Changes to a minibinder against a SpoIIAA-like protein

The target is a SpoIIAA-like protein from Hymenobacteraceae.

Target sequence: MVYYESEYATMKYFERERLVFTQYHGFTPSEELRRILAAVLDLVSTKEVELGLGDSRNMKVIRPADQEYINTVWFPEFLRLSKIRKSASIESTDVFNRMATKNILQTIGDRIPFEFQYFDSLKEACHWLGVDPAILSQ

Starting binder sequence: PPSSPVAAVIAQLFRDFVRSVSDALREFRESGDDGEKSREKVVEEIAAYYEFMLSQIRRYLARNS

Predicted complex (target, then binder):
């Protein structure tokens, strides 16, 4: 099920697997990033979601103000609403995006109550999550 | 030591910034879309890279002062 879609992101919910799968594309303006982040909160608060998978390979820089928003506003709400127990991610090829995600993890990493890991491919991430990678093309 | 690690880190951030801006401009040219909205988007993207580079420089200097 496509839960959210724009030119900047596609978010799919797989009810059987209890998985949210989000793919990011390009440079996301702050307003659009907030819409994507809000869609995550809506999904995790209204559906059975236990697994997360993020594909950031094509995601570009995250602005410092957006990092601040994620750390201080979004993440506390996510922790309150979410039942995610494992989340996998594939890093961006953009150097500045990778720096931004490291900065975010340095700020909030001790407060993450779920298993989180980076992978080189969607196939490896799915195997770690215990999910058939073939479902991602549905 | 004969070289400054502070200068080396800042120089690398600047090189990364130039590469990112070059990539953004190339993608803009290759898109074939040079309308006002598209121009504003690429300017916003370049501004975001600049803001991030400055933020990283400040962060590095604060940790190493």
């Amino acid at each position: 099920m496509v839960y959210y879609e724009s030119e900047y992101a596609t978010m799919k919910y797989f009810e059987r697997e209890r998985l949210v799968f989000t793919q990011y594309h390009g440079f996301t303006p702050s307003e659009e990033l907030r819409r994507i982040l809000a869609a995550v909160l809506d999904l995790v608060s209204t559906k059975e979601v236990e697994l997360g998978l993020g594909d950031s390979r094509n995601m570009k820089v995250i602005r410092p103000a957006d990092q601040e928003y994620i750390n201080t506003v979004w993440f506390p709400e996510f922790l309150r609403l979410s039942k995610i127990r494992k989340s996998a991610s594939i890093e961006s090829t953009d150097v500045f995006n990778r720096m931004a995600t490291k900065n975010i993890l340095q700020t909030i990493g001790d407060r993450i109550p779920f298993e989180f890991q980076y992978f080189d491919s969607l196939k490896e991430a799915c195997h770690w999550l215990g999910v058939d990678p073939a479902i991602l093309s549905q | 030591p004969p070289s400054s690690p502070v200068a080396a880190v800042i120089a690398q951030l600047f090189r990364d910034f130039v590469r990112s801006v070059s990539d953004a401009l190339r993608e803009f040219r290759e898109s074939g879309d040079d309308g006002e909205k598209s121009r504003e988007k690429v300017v916003e993207e370049i501004a975001a890279y600049y803001e991030f580079m400055l933020s990283q420089i400040r962060r590095y200097l604060a940790r190493n002062s």

All structures here are computer models, and the binding outcomes are predicted from them rather than measured.

The first mutant, Phe17Tyr, leaves predicted affinity about where it is in the starting binder, our baseline. Position 17 is on the binder's first helix, where either ring lies against the target's Phe96. The added hydroxyl finds no hydrogen-bond partner on the target, and a new contact between binder Glu44 and target Phe27 brings no evident benefit. We keep Phe17.

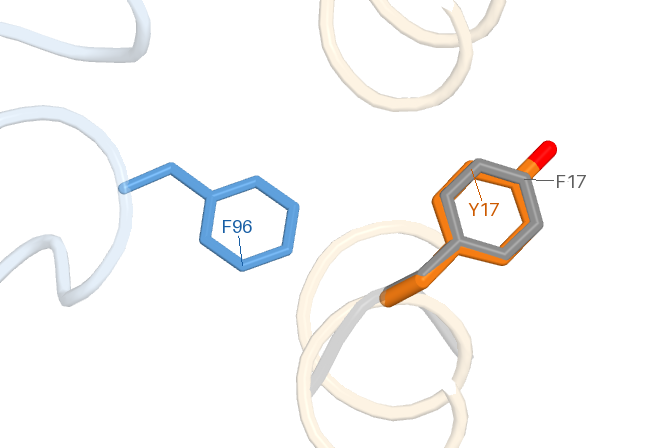
Phe17Tyr beside target Phe96, with the old side chain in gray, the new one in orange and the target's residues in blue. Throughout, dashed lines are the polar contacts of just the one model drawn; the text goes by what most predictions agree on, which may be fewer bonds.

Glu27His, farther along the same helix, is a poorer predicted binder. The glutamate forms a salt bridge with Lys60 on a target loop, whereas the histidine only grazes that lysine. This change both removes a charge and puts a ring in place of a flexible chain, so by itself it cannot tell us which matters. Glu27 stays.

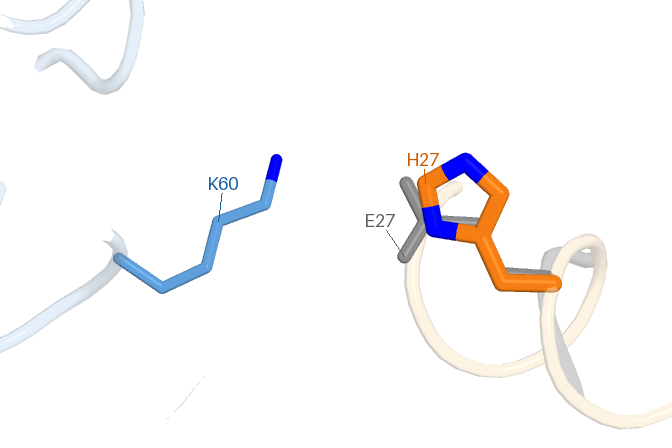
Glu27His with target Lys60.

On the binder's second helix, Glu44Ser makes no appreciable difference to predicted binding. The glutamate just brushes the target's Phe27 and Pro29, and the shorter serine keeps only the faint contact with Phe27. There seems to be little to lose at this edge of the interface, and the baseline stands.

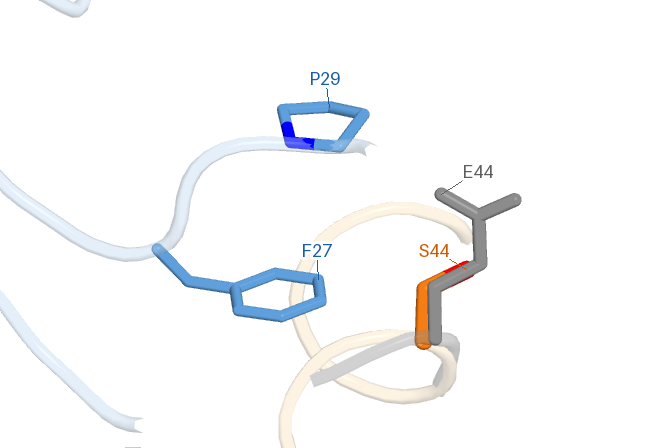
Glu44Ser with target Phe27 and Pro29.

Next door, Glu45Leu is predicted to strengthen binding. The glutamate rests against the target's Phe27, and the leucine keeps that contact while also reaching Lys60. An aromatic ring is a poor partner for a carboxylate, which is costly to take out of water. Leucine probably suits the spot because it offers a nonpolar surface to both the ring and, presumably, the hydrocarbon stem of the lysine. This mutant becomes the baseline.

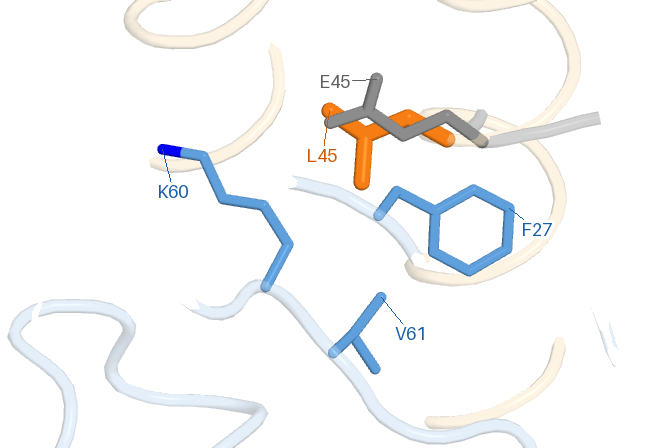
Glu45Leu with target Phe27, Lys60 and Val61.

With Pro5Thr, predicted affinity is essentially unchanged. The position lies at the start of the binder's first helix, and neither proline nor threonine makes lasting contact with the target. Any difference in local backbone freedom apparently does not reach the interface, so Pro5 remains.

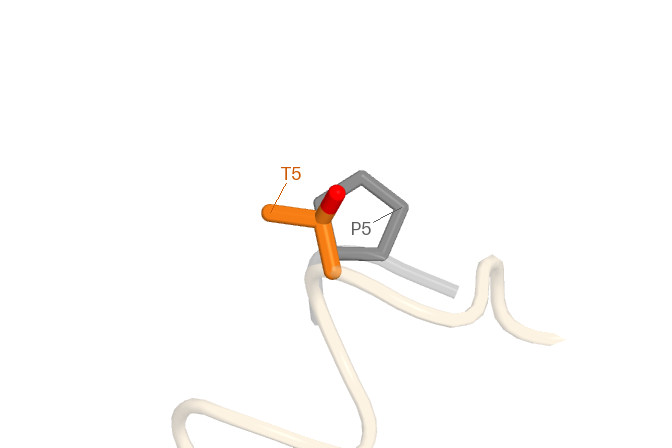
Pro5Thr, with no target residue close enough to be drawn.

Predicted affinity increases with Phe52Gln, on the binder's second helix. The phenylalanine sits in the middle of the interface, touching the target's Val61, Pro64, Gln67, Phe96, Met99 and Ala100. Glutamine keeps the contacts with Val61, Phe96 and Ala100, gives up Pro64 and Met99, and forms a hydrogen bond to Gln67. Around it, binder Ala48 settles against target Arg63, and binder Gln56 against target Met99.

A ring with so many neighbors looks valuable, but it may be too bulky for this space, and removing it may let the helix seat more comfortably. Whether the hydrogen bond adds anything cannot be judged from this mutant alone. Gln52 joins Leu45 in the baseline.

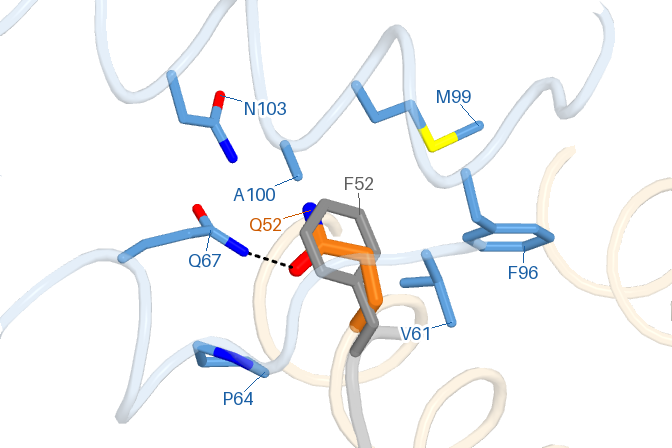
Phe52Gln among target Val61, Pro64, Gln67, Phe96, Met99, Ala100 and Asn103.

Gln52Ala is neither a better nor a poorer predicted binder than this new baseline. Alanine retains only the contact with the target's Phe96, losing Val61, Ala100 and the hydrogen bond to Gln67. Since these can go at no clear cost, the earlier gain probably owes more to removing the phenylalanine than to anything particular about glutamine. Gln52 is retained.

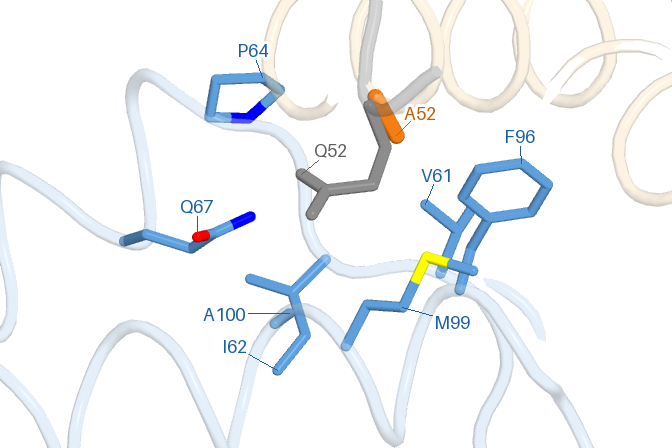
Gln52Ala with surrounding target residues, including Val61, Gln67, Phe96 and Ala100.

Ala62Glu has no clear effect on predicted binding. Near the end of the binder's second helix, neither side chain has a steady partner on the target, so the added charge presumably faces water. The change is not carried forward.

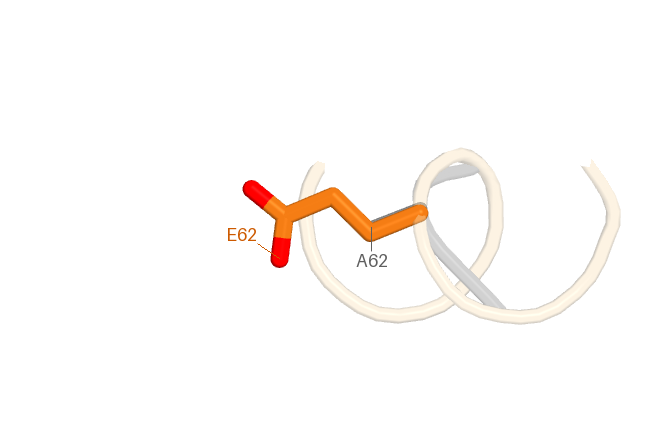
Ala62Glu, with no target residue near enough to show.

Back on the first helix, Asp16Phe also leaves predicted affinity roughly level. The aspartate lies against the target's Val95 and Phe96, and the phenylalanine touches both and extends to Met99. Trading a charge for a ring beside these nonpolar residues makes chemical sense, yet the wider contact earns nothing. Perhaps the position is too exposed for the ring to bury much surface. Asp16 stays.

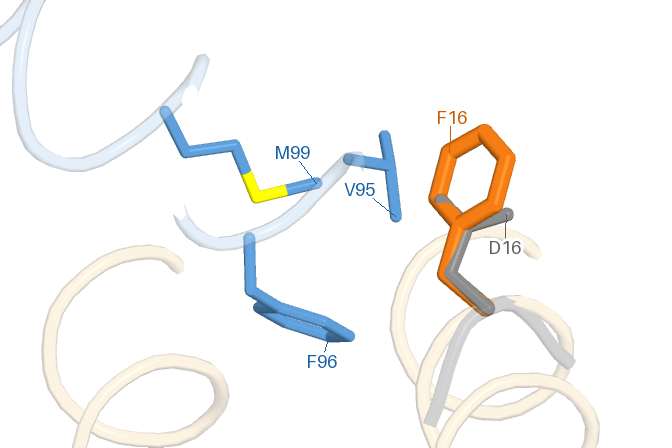
Asp16Phe with target Val95, Phe96 and Met99.

Asp16Leu comes out about even with the baseline in predicted binding. Leucine touches the target's Phe96 but not Val95, and the neighboring binder residue Phe17 loses its own contact with Phe96. The nonpolar side chain seems to rearrange the contacts around that ring without improving the fit, and it is not adopted.

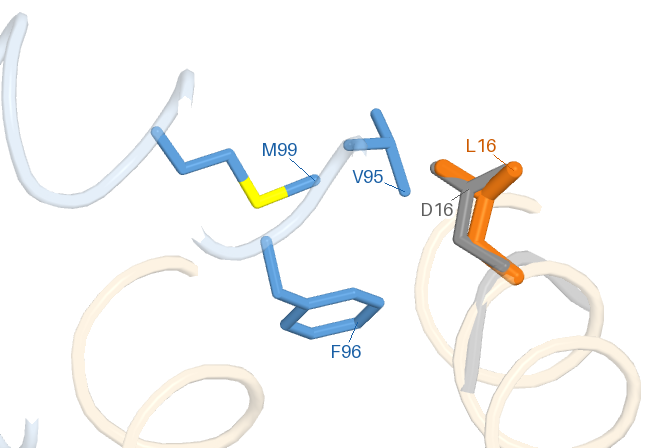
Asp16Leu with target Val95, Phe96 and Met99.

For Glu44Gln, predicted affinity again holds steady. Where the glutamate only skims the target's Phe27, the glutamine makes a hydrogen bond to target Arg63. At the rim of an interface such a bond competes with water, which may be why it brings so little. We keep Glu44.

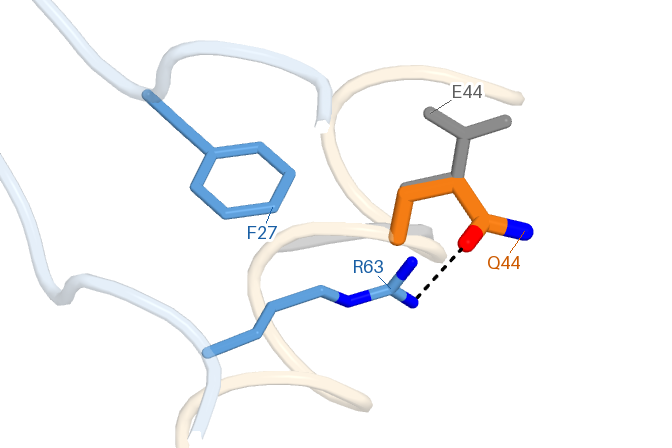
Glu44Gln with target Phe27 and Arg63.

Ala48Phe, on the second helix, is a much poorer predicted binder. The alanine fits against the target's Phe27 and Arg63, and the phenylalanine adds contacts with Val61 and Pro64. But binder Glu51 loses both its salt bridge to Arg63 and its contact with Pro64, and on the other helix binder Leu13 comes away from target Met99. A new contact between binder Glu44 and target Phe27 does not compensate.

Losses that far from the change suggest that the ring acts as a wedge, shifting the binder on the target. The alanine seems to mark a place where the two backbones come close, and it stays.

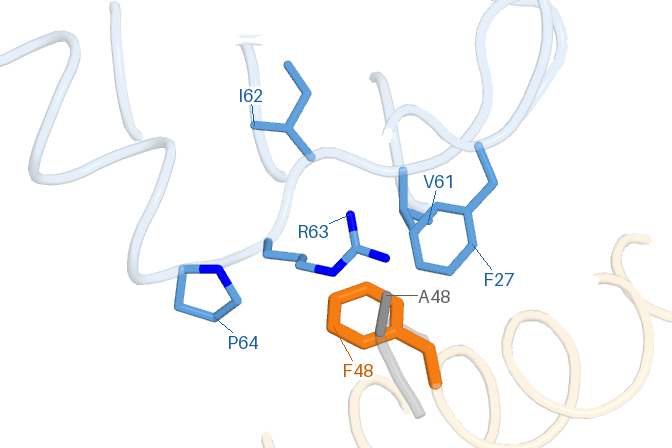
Ala48Phe with target Phe27, Val61, Ile62, Arg63 and Pro64.

Asp16Met is predicted to bind about as well as the baseline. The flexible methionine keeps the aspartate's contacts with the target's Val95 and Phe96 and reaches Met99, while binder Phe17 slips off Phe96. As with phenylalanine, reaching farther across this nonpolar patch gives no net gain, so the baseline is unchanged.

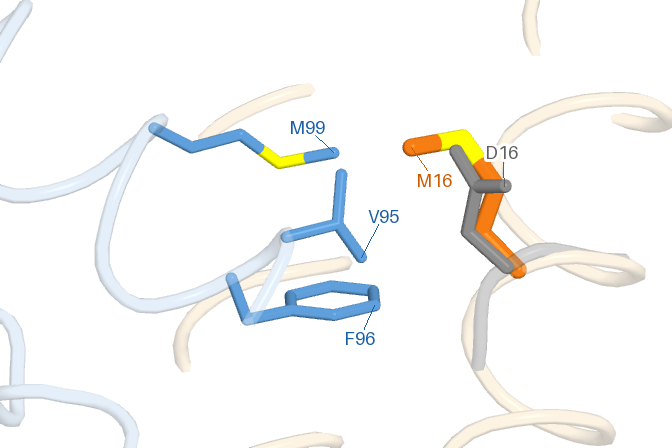
Asp16Met with target Val95, Phe96 and Met99.

Trimming the same residue with Asp16Ala does not noticeably move predicted affinity either. Alanine gives up the target's Val95 and still touches Phe96. Charged, aromatic, aliphatic and very small side chains all fare alike here, which suggests that position 16 borders the interface without contributing much to it. Asp16 remains.

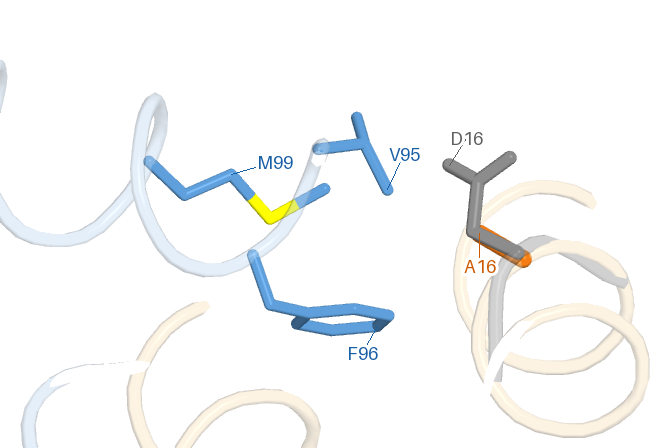
Asp16Ala with target Val95, Phe96 and Met99.

Ala48Val is predicted to weaken binding, though less severely than phenylalanine at this position. Valine keeps the alanine's contacts with the target's Phe27 and Arg63 and adds Val61. The binder's Glu51 again loses its salt bridge to Arg63, which now pairs with binder Glu44. Binder Lys41 also loses its salt bridge to target Glu7, and binder Leu45 leaves target Lys60. New contacts from binder Asp16 to target Met99 and from binder Glu44 to target Phe27 do not make up for this.

Even a modest increase in bulk appears to disturb the surrounding fit, and valine's branching close to the backbone is also less comfortable in a helix. Ala48 is kept.

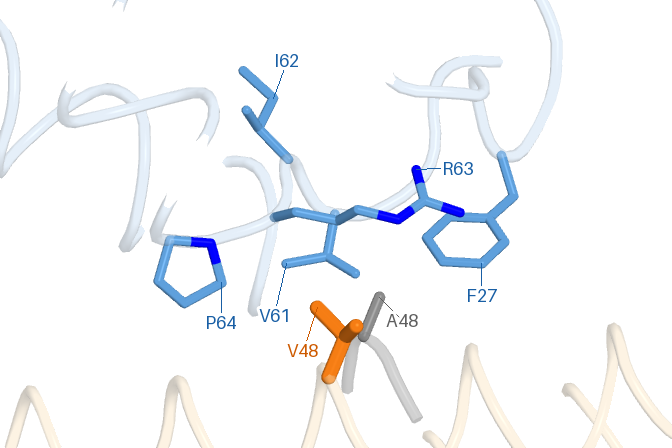
Ala48Val with target Phe27, Val61, Ile62, Arg63 and Pro64.

Reversing a charge with Glu27Arg leaves predicted binding much the same. The salt bridge with the target's Lys60 is gone, and a positive side chain now sits near that lysine. One would expect a penalty, and the contacts do not explain its absence. The salt bridge is apparently dispensable, so its loss is unlikely to be the whole reason histidine fared poorly on the earlier baseline. Glu27 stays in place.

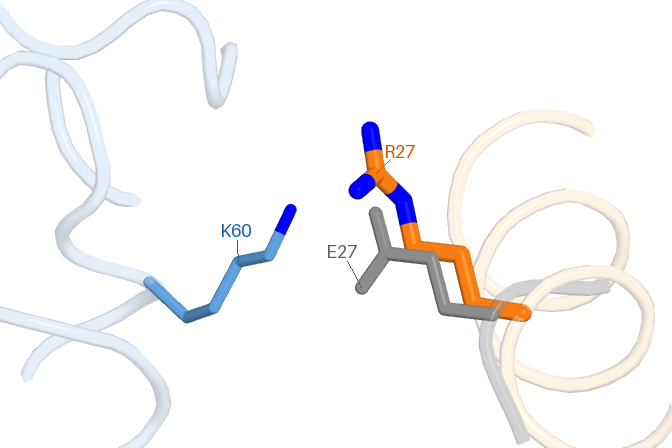
Glu27Arg with target Lys60.

With Glu27Trp, predicted affinity decreases sharply. The tryptophan trades the salt bridge to Lys60 for contacts with the target's His25 and Gly26. Target Lys60 now touches binder Ala24 and no longer binder Leu45, and at the far end of the interface binder Arg59 loses its hydrogen bond to target Asn103. Binder Lys41 gains a hydrogen bond to target Tyr8 and binder Glu44 a contact with target Phe27, but neither offsets the loss.

Taking histidine, arginine and tryptophan together, the likeliest reading is that this position accepts flexible, charged side chains of either sign and accommodates rings poorly. The change is dropped.

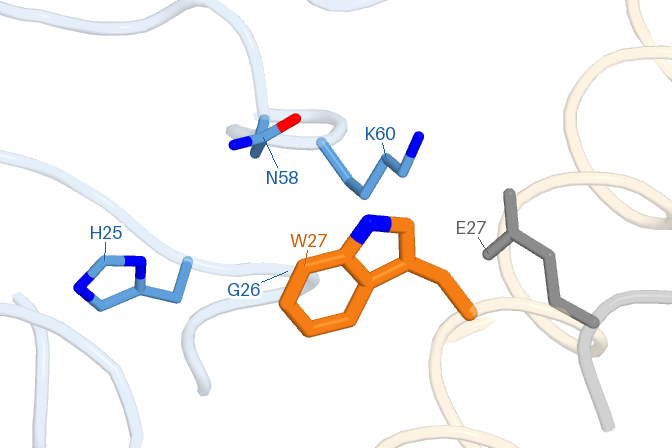
Glu27Trp with target His25, Gly26, Asn58 and Lys60.

The best design overall carries Glu45Leu and Phe52Gln. It is a far better predicted binder than the starting design, and its interface is modeled with confidence.

Final binder sequence: PPSSPVAAVIAQLFRDFVRSVSDALREFRESGDDGEKSREKVVELIAAYYEQMLSQIRRYLARNS

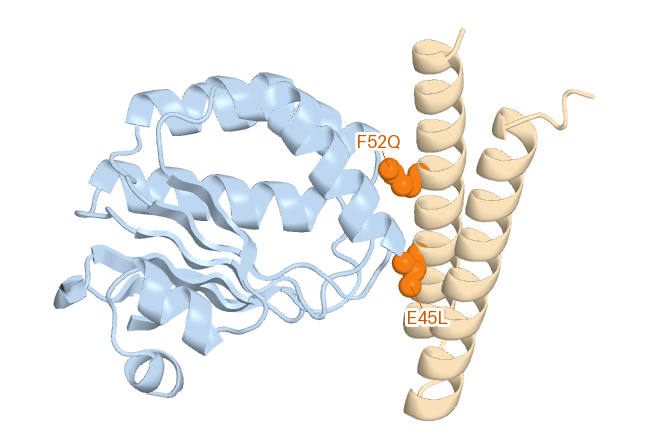
The whole final complex, with the target in pale blue, the binder in pale orange and the side chains that differ from the start as orange spheres.

What this target wants, by these predictions, is a closely seated helix with a second one alongside. The target's Phe96 is the hub, surrounded by binder Asp16, Phe17, Ser20, Tyr49, Gln52 and Met53. Binder Tyr49 also touches target Val61 and hydrogen-bonds to Asp94, while binder Leu13 and Gln56 cover target Met99. Polar links border this center: binder Lys41 to target Glu7, Glu51 to Arg63, Gln56 to Asn103, and Arg59 to Asn103 and Gln106. Most of these binder residues were never varied, so their importance is inferred from the models alone.

Among the binder positions tested, the predictions favor nonpolar leucine over glutamate at 45, against the target's Phe27 and Lys60. They favor a side chain smaller than phenylalanine at 52, where glutamine and alanine serve about equally, and alanine at 48, close to the target's Phe27 and Arg63. Position 27 does best with a flexible, charged residue. Position 17 takes either phenylalanine or tyrosine, and positions 5, 16, 44 and 62 are indifferent to the changes tried. The things to avoid are added bulk at 48 and rings at 27 and 52, since on this surface a larger side chain can touch more of the target and still lower predicted affinity.